Single-domain antibody substitutions against a DUF3291 protein

The target is a DUF3291 domain-containing protein, and the sequence shown may be just one domain of it. The binder is a nanobody, with residues numbered sequentially rather than by an antibody scheme.

Target sequence: MTEHHLAQVNIGRIVAPLDSPELADFVAQQPEINALADRSPGFVWRMVDDGGADATGLRPDGNDALLLINCSVWESVEALRNFTYHSDHLRVLSRRREWFRRMAEAHQAMWWIPAGHRPTVAEAMERVALLREHGPGPEAFTFRDPYPVPAPAPAVRL

Starting nanobody: EVQLVESGGGLVRAGGSLRLSCAASLRSPGDRVISMGWFRQDPGKEREFVAAISGFGGSTSYPDSVKGRFTISKDNARNAVYLQMNNLKPEDTAVYYCAVAVELEGEEDPTLYWGQGTQVTVSS

The site centres on a largely helical stretch of the target from Arg81 to Arg97, together with Glu105 to Gln108 and the loop residue Arg144. The nanobody meets it with all three binding loops (CDR1 to CDR3) and part of its framework. All structures and binding effects here are computed estimates, which only experiments could confirm. Each mutant is built on and compared with the working design, the best so far.

The first mutant, p.Arg32Leu with p.Gly37Arg in CDR1, is predicted to be strongly damaging. Arg32 lies near the like charge of target Arg144, and Gly37 grazes target Leu90. No reliable pose emerges, so the new contacts are unknown, though an arginine may not fit where glycine sat.

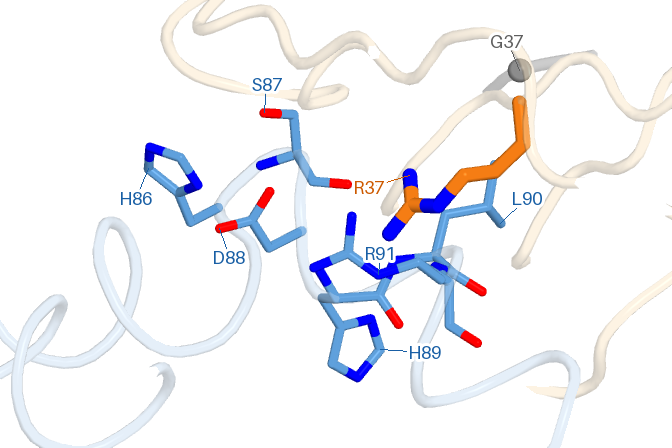
The p.Gly37Arg variant laid onto the earlier pose beside target His86 to Arg91, with the old side chain gray, the new one orange and target residues blue. Each close-up shows one of several predicted models, with close polar atoms joined by dashes; the discussion ignores those that don't recur across predictions.

Combining p.Ala52Pro and p.Phe56Tyr in CDR2 is also predicted to be very damaging. Ala52 packs against target Ser87 and Leu90, whereas proline only brushes Ser87. Tyr56 keeps target Arg81 but loses Tyr85. Binder residues 59 to 61 lose their hydrogen bonds to target Ser87, perhaps because proline distorts CDR2.

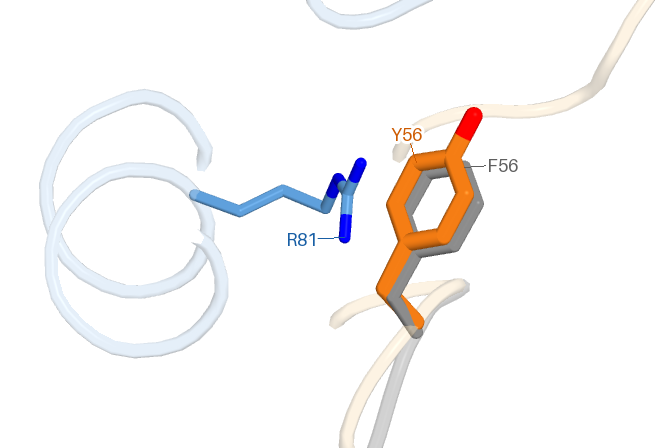
The p.Phe56Tyr substitution beside target Arg81, with the old binder laid onto the new pose.

For p.Ser35Asn in CDR1 with p.Glu103Tyr in CDR3, the prediction is severe damage. The pose shifts, and residue 35 trades target Leu90 for Arg81 and Tyr85. Tyr103 lies against target Phe143 and Arg144 but cannot replace the glutamate's salt bridge to Arg144, a plausible cost.

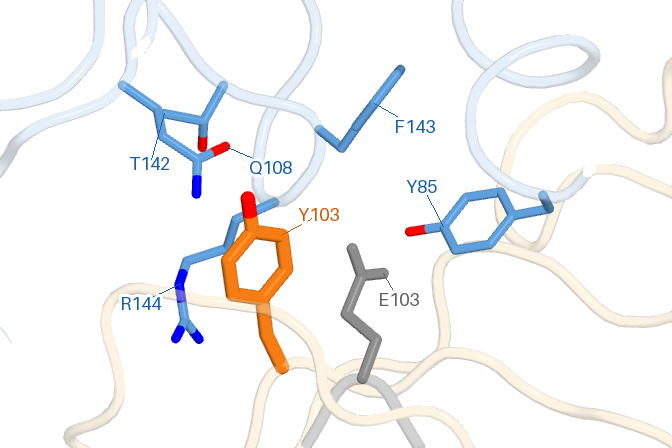
The p.Glu103Tyr substitution with target Tyr85, Gln108, Thr142, Phe143 and Arg144.

The pairing of p.Met36Leu in CDR1 and p.Ser61Phe in CDR2 is predicted to be advantageous, and it becomes the working design. Met36 scarcely reaches target Leu90, and Leu36 has no stable contact. Residue 61 gives up hydrogen bonds to target Ser87 and Asp88 and sets its ring against Asn82 and His86. The pose shifts, with binder Ser35 leaving target Leu90 to hydrogen-bond to His86 and the Tyr85 backbone. The ring may favor this arrangement, but Leu36 could contribute indirectly.

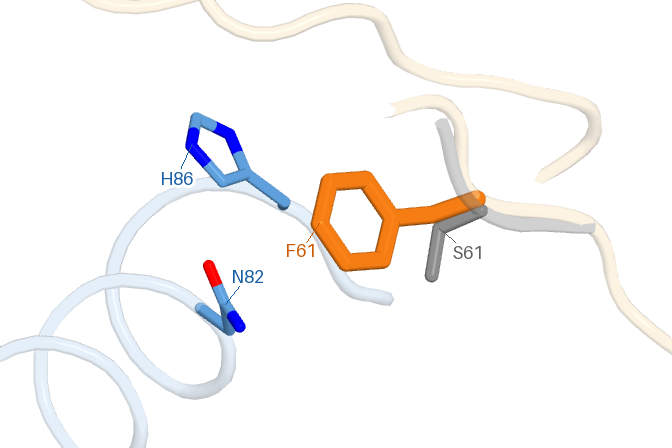
The p.Ser61Phe substitution with target Asn82 and His86, with the old binder laid onto the new pose.

In CDR3, p.Leu104Val with p.Leu112Phe is predicted to be advantageous, and both are carried forward. Residue 104 loses its backbone hydrogen bond to target Arg144. In the working pose Leu112 touches target Leu90 and Ser94, and phenylalanine adds Leu93. Fuller coverage of this hydrophobic patch is the likelier explanation, although neither substitution is tested alone.

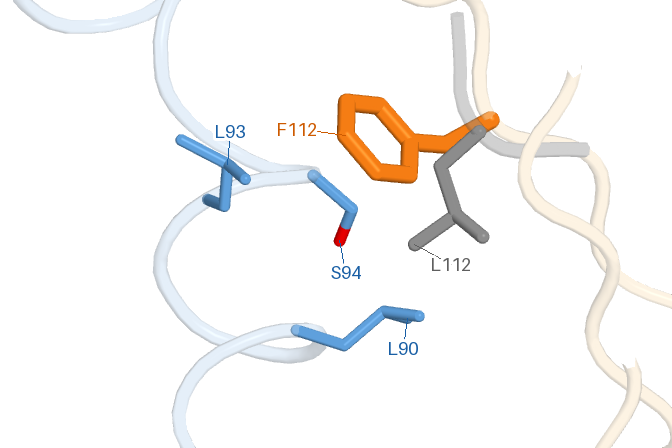
The p.Leu112Phe substitution with target Leu90, Leu93 and Ser94.

Heavy damage is predicted for p.Phe61Met with p.Glu105Asp in the binder's CDR3. Methionine leaves target Asn82 and His86 for Ser87, and framework Phe49 also loses His86. Binder residue 105, previously almost out of reach, forms a salt bridge to target Arg144, but Glu103 loses its own. The charge pair thus merely moves while packing is lost.

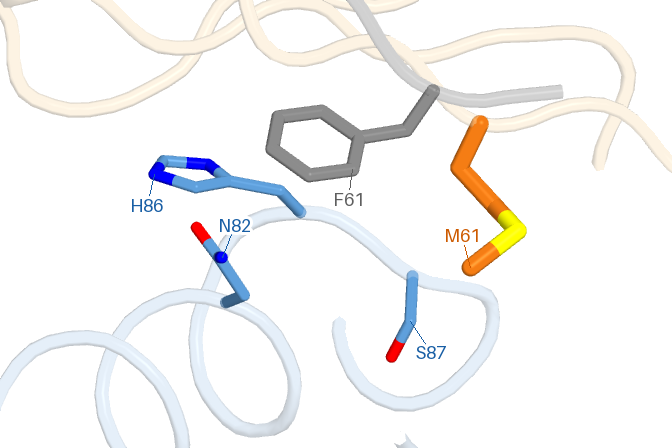
The p.Phe61Met substitution with target Asn82, His86 and Ser87.

The mutant carrying p.Phe61Ser and p.Glu108Asp, the latter in CDR3, is predicted to be highly damaging. Serine replaces the ring's packing with a hydrogen bond to the target His86 backbone. The shorter Asp108 keeps hydrogen bonds to target His107 and Gln108 but no longer packs on Ala106 or Gln108. The framework also loosens: Arg47, Phe49 and Trp114 lose interactions with target Arg91, His86 and Ser94, respectively.

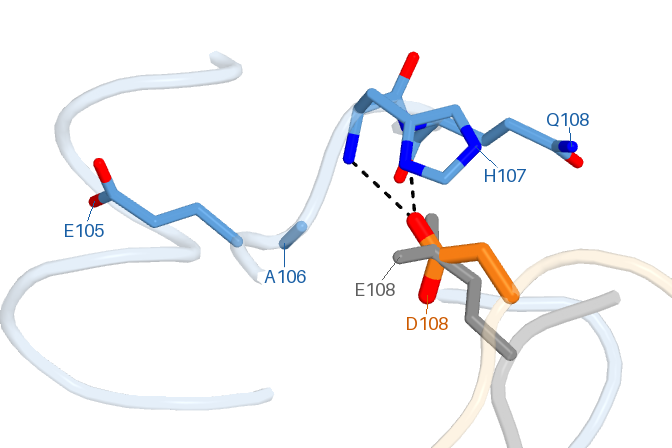
The p.Glu108Asp substitution with target Glu105, Ala106, His107 and Gln108.

Together, p.Phe56Arg and p.Phe61Val are predicted to be severely damaging. Where Phe56 rests against target Arg81, arginine brings a second positive charge, which probably repels it. The smaller Val61 touches target His86 and Ser87 but misses Asn82.

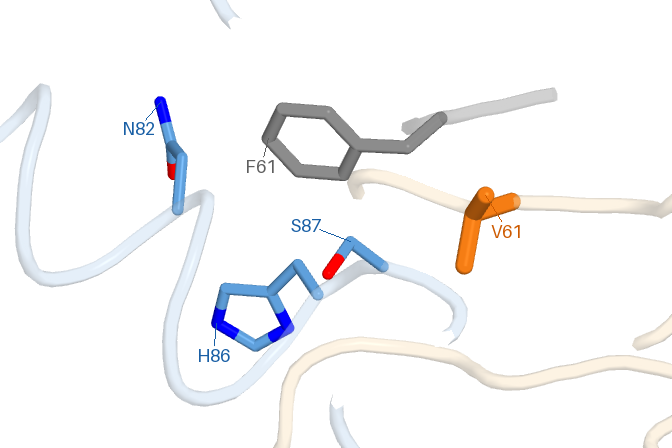
The p.Phe61Val substitution with target Asn82, His86 and Ser87.

With p.Ser35Trp and p.Phe112Asn, the predicted effect is very damaging, and the complex cannot be placed with confidence. Tryptophan may crowd the spot where Ser35 hydrogen-bonds to target Tyr85 and His86, while polar asparagine is probably a poor match for the leucines under Phe112.

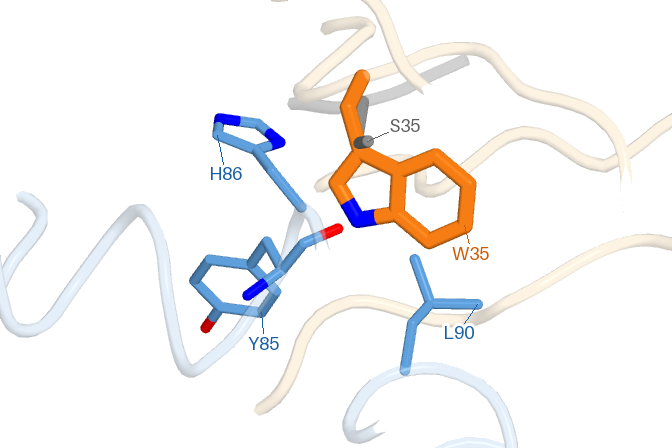
The p.Ser35Trp variant laid onto the earlier pose, with target Tyr85, His86 and Leu90.

Pairing p.Ser54Thr in CDR2 with p.Phe61Ser is predicted to be strongly damaging. Threonine meets target His86 just as Ser54 does. Ser61 again swaps packing for a bond to that residue's backbone, and the same framework interactions vanish as in the earlier p.Phe61Ser mutant. This repetition points to the missing ring as the shared cause.

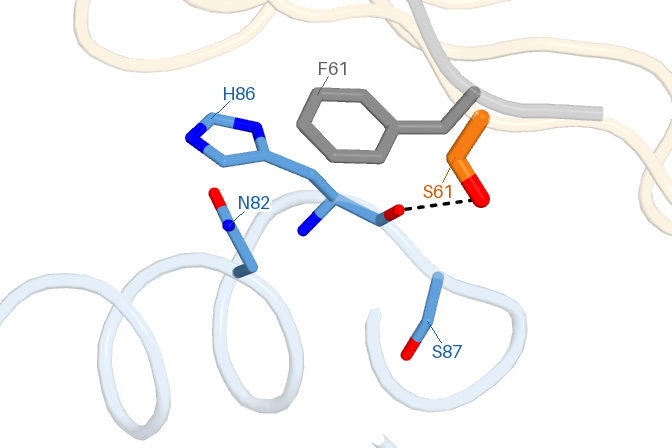
The p.Phe61Ser substitution with target Asn82, His86 and Ser87.

The CDR3 substitutions p.Pro110Ile and p.Phe112Asn are predicted to do major damage. Isoleucine preserves proline's contact with target Tyr85, though it may leave the loop less rigid. Asn112 touches target Leu90 and Ser94 and hydrogen-bonds to the Leu90 backbone, but loses Leu93. Framework Trp114 loses its hydrogen bond to target Ser94. A new polar bond seems a poor exchange for hydrophobic coverage.

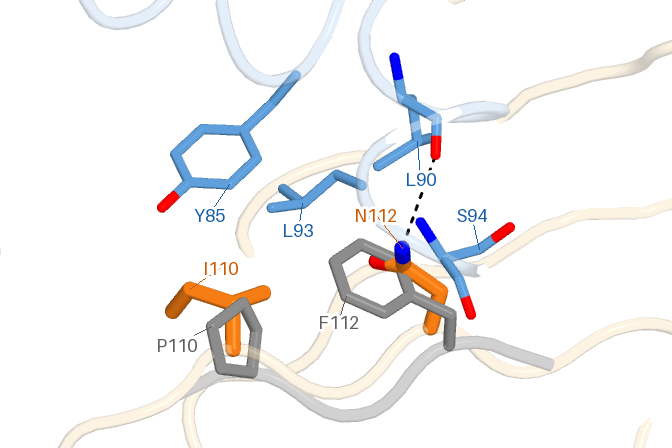
The p.Phe112Asn and p.Pro110Ile substitutions with target Tyr85, Leu90, Leu93 and Ser94.

A mutant with p.Ile34Leu in CDR1 and p.Phe112Leu is predicted to be highly damaging. Residue 34 stays against target Tyr85, while Leu112 holds Leu93 and Ser94 but loses Leu90. The pose shifts: binder Ser35 abandons target Tyr85 and His86 for His89, and binder Arg32 approaches the like charge of target Arg81. Either conservative substitution could drive this movement.

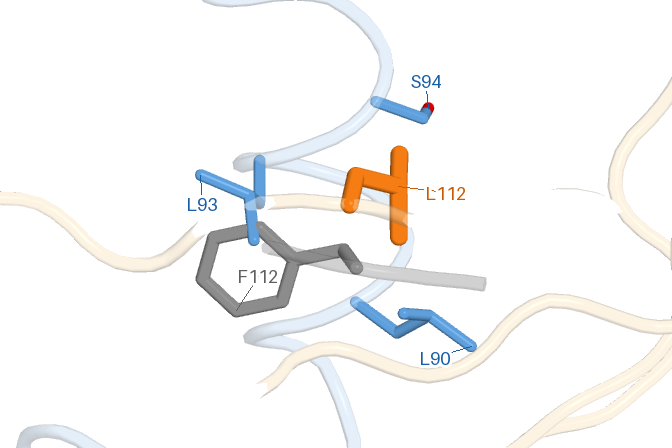
The p.Phe112Leu substitution with target Leu90, Leu93 and Ser94.

Introducing p.Phe61Tyr alongside p.Phe112Asn is predicted to be severely damaging. No dependable pose shows what becomes of the contacts with target Asn82 and His86 or with the leucine patch. Since p.Phe112Asn accompanies large predicted losses elsewhere, this says little about tyrosine itself.

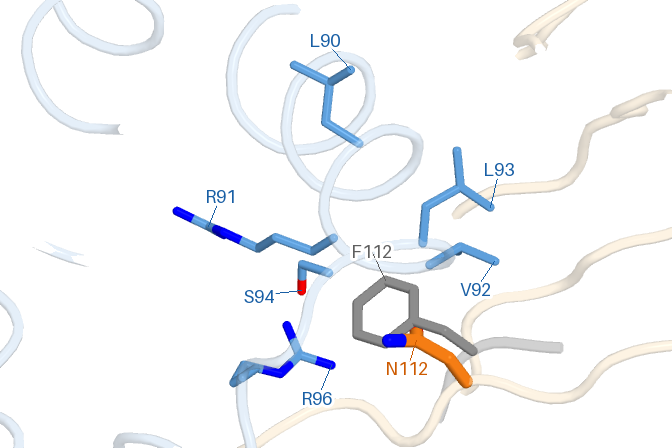
The p.Phe112Asn substitution with target Leu90 to Ser94 and Arg96.

The combination of p.Phe56Leu and p.Val104Ile is predicted to be tolerated, with essentially no change, so the working design stays. Leucine packs against target Arg81 as phenylalanine does, suggesting that this contact needs no aromatic ring. Ile104 regains the backbone hydrogen bond to target Arg144, and binder Phe112 picks up target Tyr85, without a net predicted benefit.

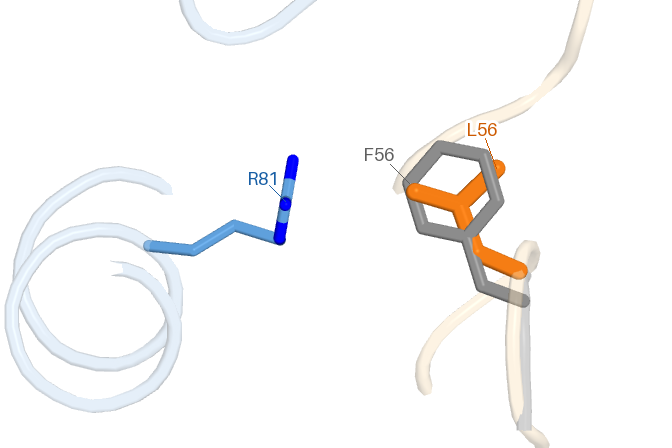
The p.Phe56Leu substitution beside target Arg81.

For p.Ala101Trp and p.Val104Arg in CDR3, the outcome is predicted to be very damaging. Ala101 hardly touches target Leu90, whereas tryptophan spreads over Tyr85, Leu90 and Leu93. However, binder Phe112 loses target Leu93 and Trp114 loses its bond to Ser94, so the new ring may compete with existing contacts. Arg104 makes a backbone hydrogen bond to target Arg144 but also brings positive charge toward it.

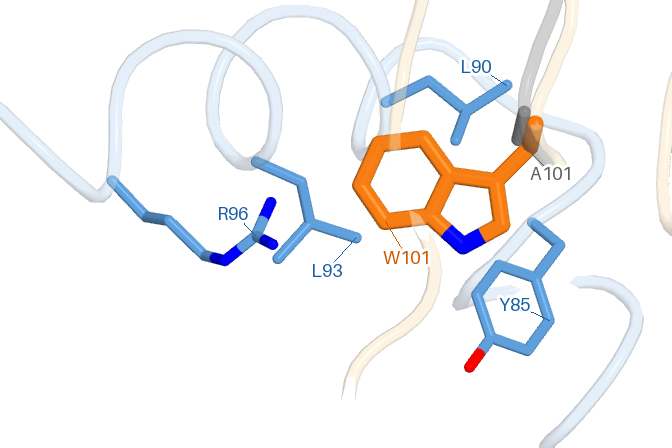
The p.Ala101Trp substitution with target Tyr85, Leu90, Leu93 and Arg96.

Strong damage is predicted when p.Phe61Gln joins p.Asp109Tyr in CDR3. Glutamine still touches target Asn82 and His86, though without an aromatic face. Asp109 forms a salt bridge to target Arg97 and hydrogen bonds to His107 and Gln108; tyrosine offers only packing against Arg96, His107 and Gln108. Framework Arg47 and Trp114 lose hydrogen bonds too. The lost charge pair is a likely contributor, but the two substitutions cannot be separated.

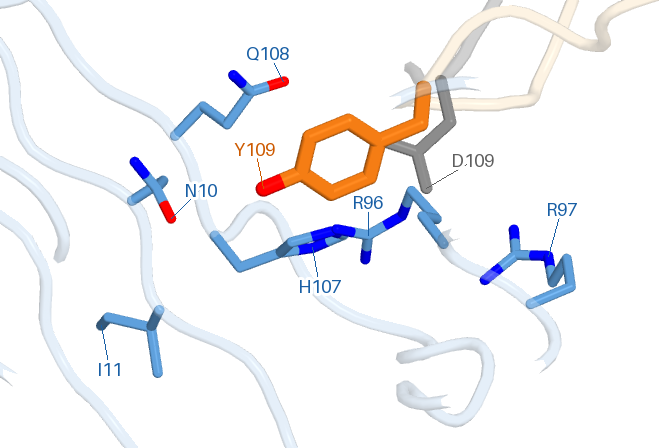
The p.Asp109Tyr substitution with target Asn10, Ile11, Arg96, Arg97, His107 and Gln108.

The best design overall carries p.Met36Leu, p.Ser61Phe, p.Leu104Val and p.Leu112Phe. It is predicted to bind better than the starting nanobody, and its interface is modelled with confidence.

Final nanobody: EVQLVESGGGLVRAGGSLRLSCAASLRSPGDRVISLGWFRQDPGKEREFVAAISGFGGSTFYPDSVKGRFTISKDNARNAVYLQMNNLKPEDTAVYYCAVAVEVEGEEDPTFYWGQGTQVTVSS

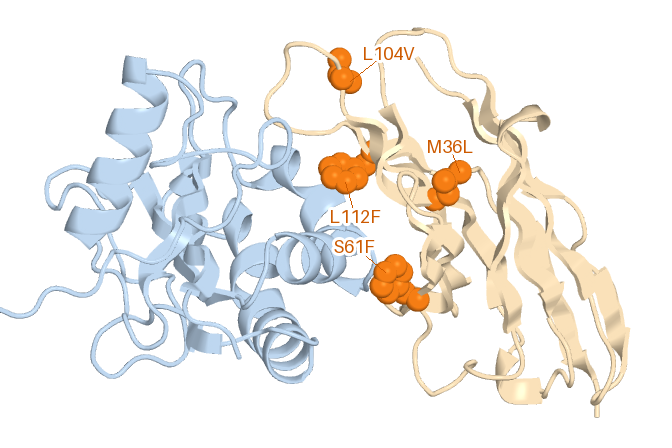
The whole final complex, with the target pale blue, the binder pale orange and side chains that differ from the start as orange spheres.

Because substitutions come in pairs, single-position preferences remain inferences. The predictions favor phenylalanine at binder position 61, against target Asn82 and His86, and at 112, across target Leu90, Leu93 and Ser94, supported by framework Phe39, Phe49 and Trp114. They favor a small hydrogen-bonding serine at 35, beside target Tyr85 and His86, and accept phenylalanine or leucine at 56, against target Arg81. Acidic side chains suit this arginine-rich site: binder Glu46 pairs with target Arg91 and Arg95, Glu103 with Arg144, and Asp109 with Arg97, while binder Glu108 hydrogen-bonds to target His107 and Gln108. The predictions argue against positive charge near the target's arginines, extra bulk at binder positions 35, 37 and 101, proline at 52, and trading either ring at 61 or 112 for a smaller or polar side chain.